Minibinder variants against an isochorismatase-like protein

The target was an isochorismatase-like domain-containing protein from Secundilactobacillus.

Target sequence: MTSSNEQRPALVVLDMIAIAQFLGKHVFRTIDSATFDQAISRNNALISAFSAKGLPVFIMNLELTGLLKSFNGRLFRPLLSNEALAAGTVLAKHGPSGFAQSELYERLTAQNINALYVTGFSTDNAVKKTVADAEQLGFEAVVVKDASLARNSELQAQMIRDFDEVISAERLLRELE

Starting binder sequence: MLFRRRRGGYTREELEEEVREFIRFFGGKGRDRDVEEVLDYMYRQFEEFFDSKEEFKEALMNGEITQDNLMRRLRRRR

Predicted complex (target, then binder):
Amino acid sequence: MTSSNEQRPALVVLDMIAIAQFLGKHVFRTIDSATFDQAISRNNALISAFSAKGLPVFIMNLELTGLLKSFNGRLFRPLLSNEALAAGTVLAKHGPSGFAQSELYERLTAQNINALYVTGFSTDNAVKKTVADAEQLGFEAVVVKDASLARNSELQAQMIRDFDEVISAERLLRELE
Amino acid sequence: MLFRRRRGGYTREELEEEVREFIRFFGGKGRDRDVEEVLDYMYRQFEEFFDSKEEFKEALMNGEITQDNLMRRLRRRR
Repeated sequence: MTSSNEQRPALVVLDMIAIAQFLGKHVFRTIDSATFDQAISRNNALISAFSAKGLPVFIMNLELTGLLKSFNGRLFRPLLSNEALAAGTVLAKHGPSGFAQSELYERLTAQNINALYVTGFSTDNAVKKTVADAEQLGFEAVVVKDASLARNSELQAQMIRDFDEVISAERLLRELE
Repeated sequence: MLFRRRRGGYTREELEEEVREFIRFFGGKGRDRDVEEVLDYMYRQFEEFFDSKEEFKEALMNGEITQDNLMRRLRRRR
């Protein structure tokens, strides 16, 4: 996608980390390994495509500061490929939203970004809250529906109907070509 | 949302509540069985350093999950 004076987009990838996969499979019991692997693969592809066009990628991962902080390196290890992690900017966040006590807003404004493509886990929490914060802050926010995962398929369908702007990963990849 | 660090360690109830809050962060209900599932998962990440889940939980509550302490435990178990 060739950037214009009207749109300067970034990709924002939320919480594609080991504990999220564990919760989906073993606590919520609604997300199997194949479904999560597909979302990871789509995120890796999107990150590669944004990077190839010189468009910024922010990989926002939860960081704990309290009793559980000793687990940041084990429970919160990224599931994205090493290539994707190298192509993006990895930032810590301290709440569900990508903006929660993070450098995201400062990095977006420093690069004059005005539109966000939002992916990751979970559609009905971190993604929803990031989109809401982004819109309140004046960004256009577009959810990439098949690169995000809700806690279950019913919530995913409901959230996708409720978001103002949604795109498929396939269509977004074509638009970036 | 997360507990602030306190000197002198945490009680069992405080550990469980922090895990419950963590589950709620991802949208779960934080049922007691879910808390135990997450604690089991955490223990399995450090299983080679501890003789039991109870020993692991006590170390966690006391702030003893550090690289130095874990290496000391590993050498002692061998």

All structures and binding outcomes described here were computed predictions, not measurements.

The first variant carried R44M in helix 2 of the binder, where the arginine only grazed the target's F22. The modelled interface was essentially unchanged, and the starting design remained the reference. M44 found no stable partner, suggesting that this position contributed little. Elsewhere, the binder's F3 picked up contacts with target residues L62, T65 and H94, without evident benefit.

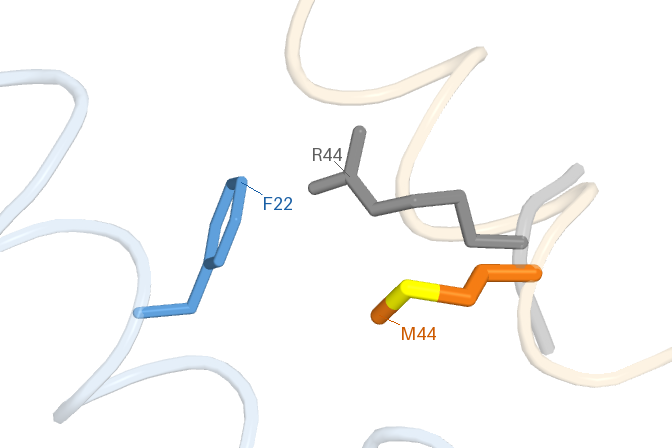
R44M near the target's F22, with the old side chain gray, the new one orange and target residues blue. In every panel, a dashed line is a polar contact in that particular model; some don't hold up in repeat predictions, and the text doesn't count them.

Y41V and L60Y were tried together. In helix 2, Y41 had rested against the target's I19, F22 and L75, while L60 in helix 3 touched its L67 and F71. The modelled interface deteriorated, and the pair was dropped. With no reliable pose, there were no new contacts to interpret. The small valine may have left a gap, or the bulky tyrosine may have crowded its neighbors.

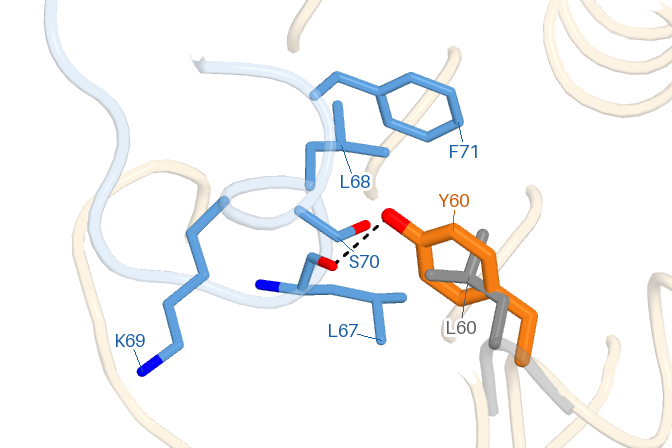
L60Y with target residues L67 through F71.

F25Y added a hydroxyl to a helix 1 ring that lay against the target's L62, G95 and P96 and whose backbone hydrogen-bonded to N125. This left the modelled interface about level, so the reference stood. Y25 kept those contacts and added a hydrogen bond to the backbone of G95, which may have merely offset the cost of removing the hydroxyl from water.

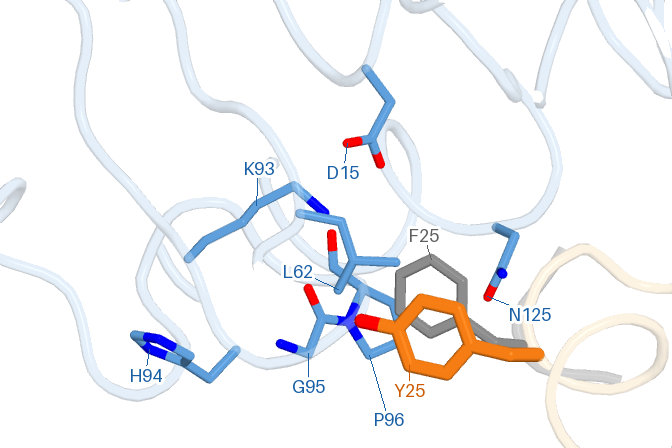
F25Y among target residues including L62, G95, P96 and N125.

E37L and Q45N both altered helix 2. E37 had formed a salt bridge with the target's R29, and the backbone of Q45 had hydrogen-bonded to its R74. The modelled interface improved, and this variant became the reference. L37 gave up the salt bridge and only skimmed target residues F22, H26, V27 and R29. N45 kept the backbone bond, leaned on L75 and hydrogen-bonded to R77, so the shorter amide may have fitted this loop better. The binder's L2 and F3 also engaged the target around T65. Neither substitution was tested alone, so the credit could not be assigned.

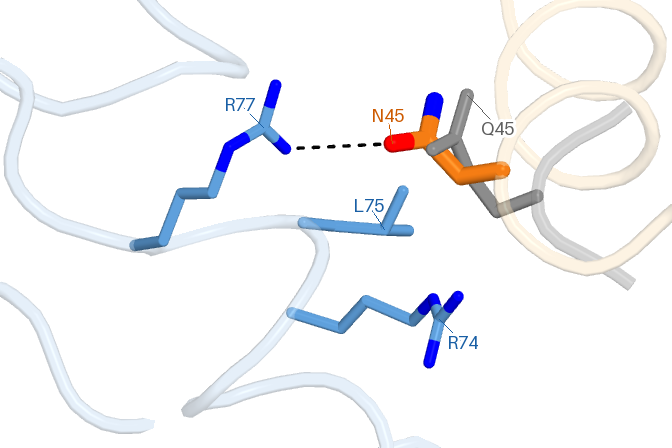
Q45N beside the target's R74, L75 and R77.

Y41I put a branched aliphatic side chain in place of the ring that touched the target's I19, F22 and L75. The modelled interface deteriorated, and Y41 was retained. Isoleucine still met F22 and L75 but no longer reached I19, and a new contact between the binder's L2 and the target's L64 did not compensate. As with the earlier valine, a smaller residue probably could not span this hydrophobic patch.

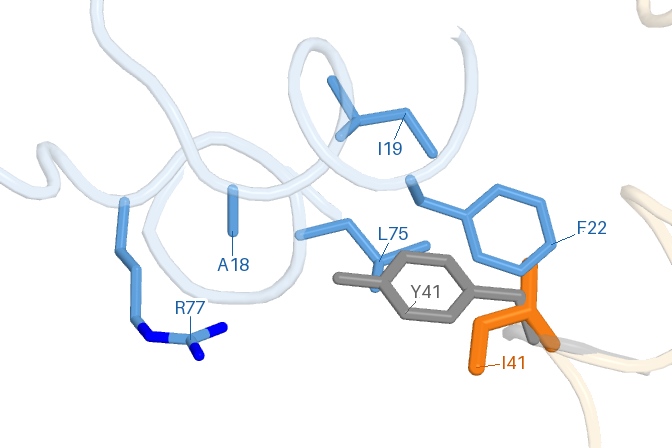
Y41I with target residues A18, I19, F22, L75 and R77.

D34E lengthened an acidic helix 2 residue that sat against the target's V27. No real change appeared in the modelled interface, and the reference kept D34. Glutamate made the same contact with the same charge, so the extra methylene apparently offered nothing new.

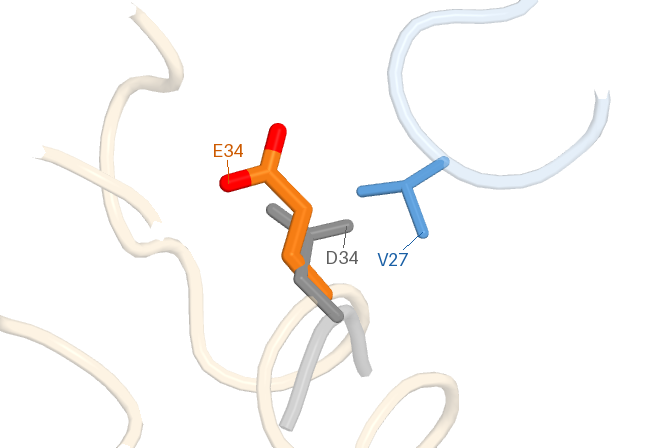
D34E next to the target's V27.

F3Y changed the binder's N-terminal loop. In the reference, F3 nestled among the target's L62, L64, H94 and G95, with a backbone hydrogen bond to T65. The modelled interface deteriorated, and the substitution was discarded. Y3 held no lasting contact, and the neighboring L2 lost its backbone bond to T65, although the binder's F26 gained a contact with the target's D15. The site seemed unable to accommodate the added polar group.

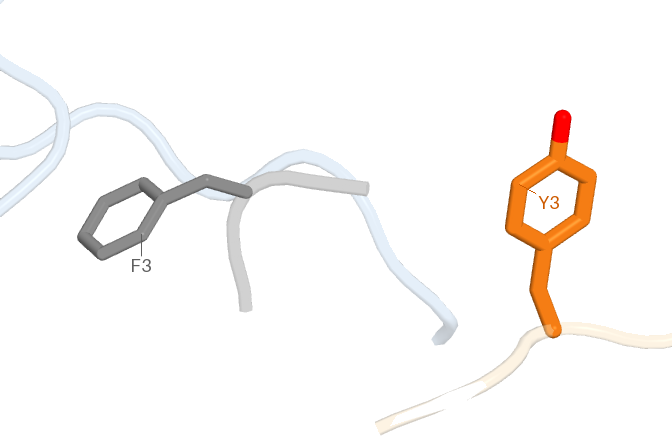
F3Y, with the old binder superimposed on the new pose and no target residue near enough to draw.

V38A trimmed a helix 2 residue that only brushed the target's F22, L23 and V27. The modelled interface deteriorated sharply, so valine stayed. The variant gave no trustworthy pose, and such light contacts did not explain so large an effect. Valine may have supported the binder's own core or the larger interface residues around it.

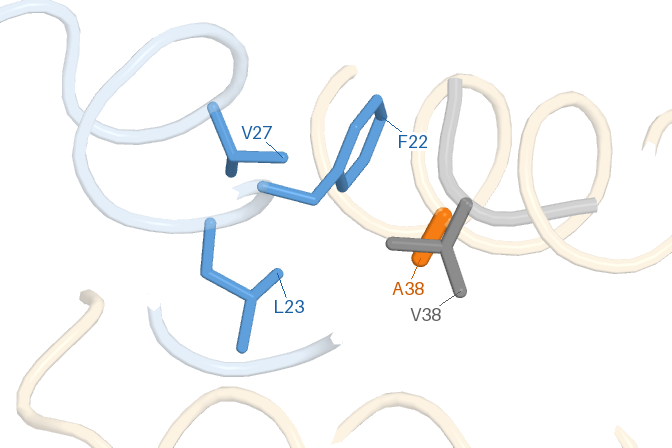
V38A with the target's F22, L23 and V27.

F46Y added a hydroxyl to the helix 2 ring that lay on the target's F71 and R74. The modelled interface improved greatly, making this the new reference. Y46 stayed against R74 and hydrogen-bonded to the backbone of the target's S70, while the F71 contact dropped away. Tyrosine plausibly suited this edge of the hydrophobic surface, where its ring could lie along the arginine and its hydroxyl could reach exposed backbone.

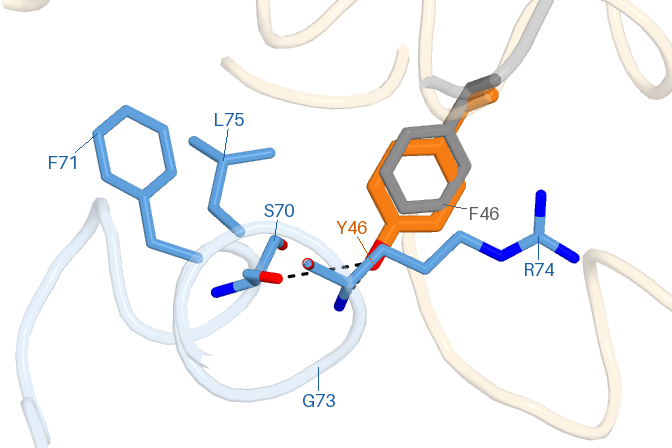
F46Y with target residues S70, F71, G73, R74 and L75.

F56L lay in helix 3. F56 had touched the target's F71 in the starting design but had no persistent target contact in the reference. The modelled interface improved, and L56 was carried forward alongside L37, N45 and Y46. Leucine made no stable target contact either, so any benefit was probably indirect, perhaps through how the binder's helices settled together. Y46 lost its bond to the target's S70, suggesting that this particular partner was dispensable.

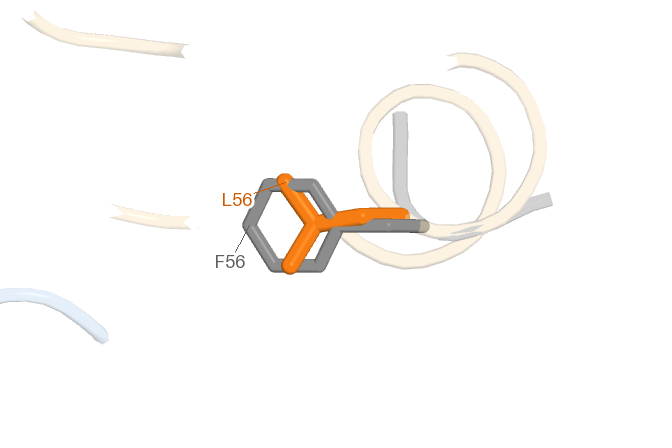
F56L, with no target residue near enough to draw.

E18R reversed the charge of a helix 1 residue that rested on the target's L67 and L68. A large deterioration of the modelled interface followed, and E18 was kept. Arginine hardly met either leucine. The binder's F22 lost the target's L68 and F71, and V38 also lost F71, despite new contacts from the binder's L60 and I65. The longer, positive side chain may have disturbed how this target loop sat against the binder.

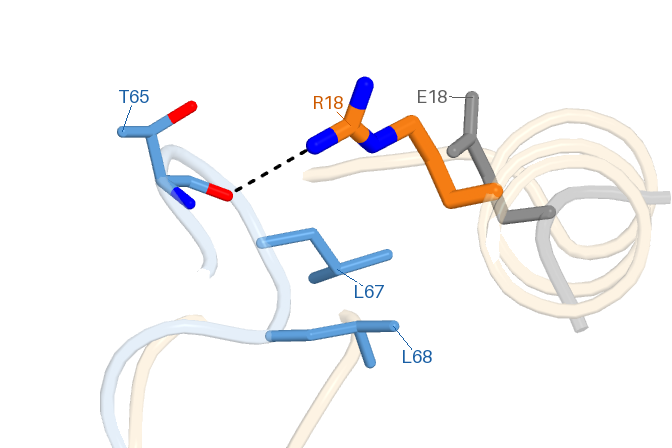
E18R beside the target's T65, L67 and L68.

F3H placed a smaller, more polar ring where phenylalanine contacted the target's L62, L64, T65, H94 and G95. The modelled interface deteriorated markedly, leaving the reference as it was. H3 had no consistent partner, and the binder's F22 and V38 came off the target's F71. Y46 regained its bond to the target's S70 without rescuing the variant. Together with F3Y, this suggested that the site needed a nonpolar ring.

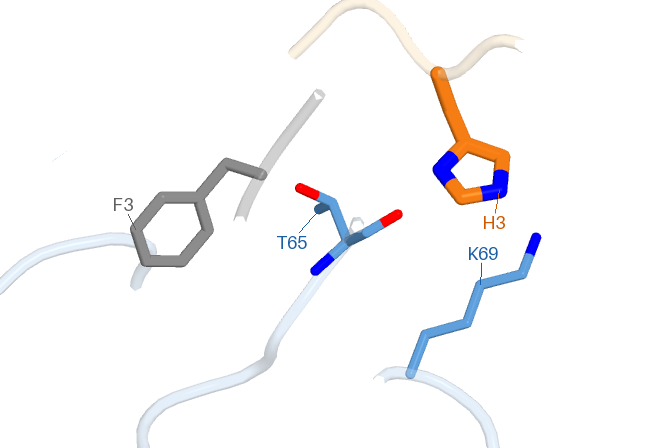
F3H with the target's T65 and K69, the old binder superimposed on the new pose.

R44K was paired with I65G. The binder's R44 had lightly touched the target's F22, and I65, in a loop, had leaned on its S70. The modelled interface deteriorated severely, and neither substitution was adopted. K44 made no firm contact and G65 scarcely reached S70. The binder's Y46 and F50 met the target's F71, while V19 lost L68 and the binder's F22 lost both. Since position 44 had tolerated methionine, the flexible glycine was the likelier cause, though it was never isolated.

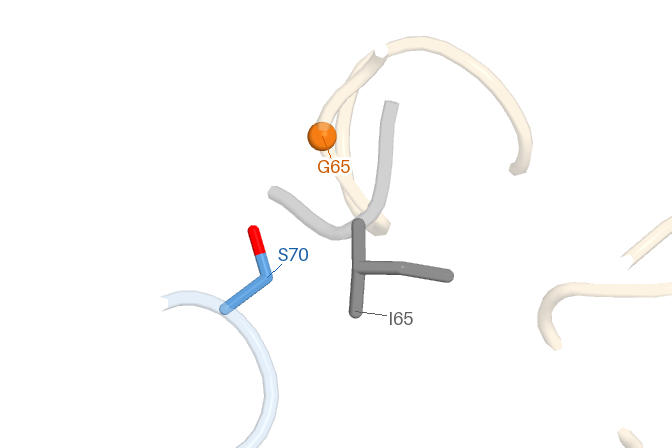
I65G next to the target's S70.

F26I replaced a helix 1 ring that fitted against the target's L23, L62 and F121. Here the modelled interface deteriorated greatly, and F26 remained. Isoleucine kept L23 and met the target's F28 but lost L62 and F121. The binder's F22 and V38 also separated from the target's F71. The shorter, branched side chain probably could not bridge the pocket, allowing the binder to shift.

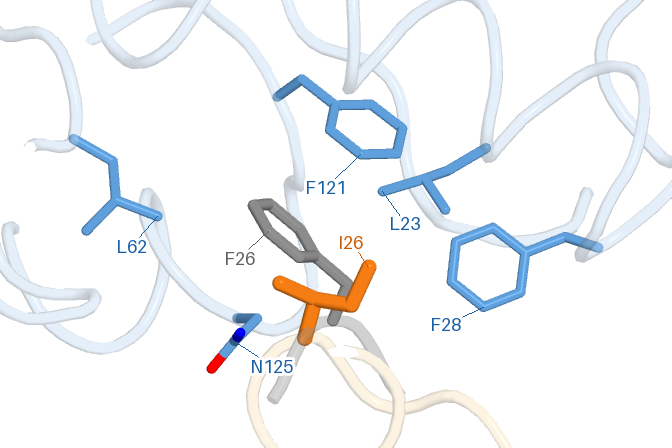
F26I among target residues L23, F28, L62, F121 and N125.

L15I and E18Y changed helix 1, where L15 touched the target's L67 and E18 touched both L67 and L68. The result was a steep deterioration of the modelled interface, and the reference was unchanged. I15 made only glancing contact with L67, and Y18 made none that persisted. The binder's V19 and F22 lost the target's L68, and F22 also lost F71, which the binder's Y46 and L60 touched instead. Either altered shape could have unseated the loop, although E18R had already shown position 18 to be sensitive.

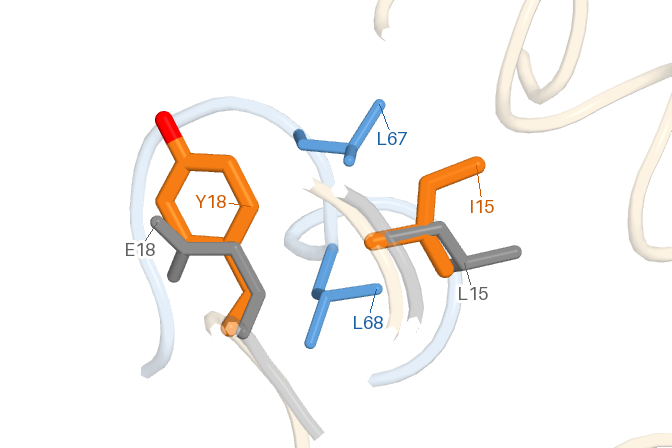
L15I and E18Y with the target's L67 and L68.

The best design overall carried E37L, Q45N, F46Y and F56L. Its modelled interface was greatly improved over the start and was predicted with confidence.

Final binder sequence: MLFRRRRGGYTREELEEEVREFIRFFGGKGRDRDVELVLDYMYRNYEEFFDSKEELKEALMNGEITQDNLMRRLRRRR

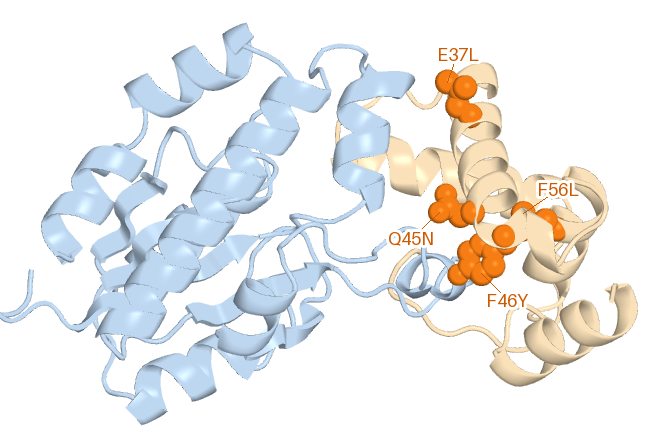
The final complex, with the target pale blue, the binder pale orange and side chains differing from the start shown as orange spheres.

For this target, the predictions favored large aromatic side chains on its hydrophobic patches. The binder's F3 and F25 covered the region around the target's L62 and G95, F26 reached L23 and F121, and Y41 spanned I19, F22 and L75. The binder's F22, never itself substituted, lay against the target's I19, L64, L68, F71 and F76, and several of the largest deteriorations coincided with its losing F71. The target's L67 to F71 loop was best served by keeping L15, E18 and I65.

Near the target's R74 and R77, the predictions favored hydrogen-bonding residues. These were N45, introduced together with L37, and Y46, which in the final design lay on R74 and bonded to its backbone. Away from direct contact, leucine was preferred to phenylalanine at binder position 56, while Y25, E34 and M44 were tolerated without gain. The changes to avoid were polar rings at position 3, smaller branched residues at 26 and 41, alanine at 38, arginine at 18 and probably glycine at 65.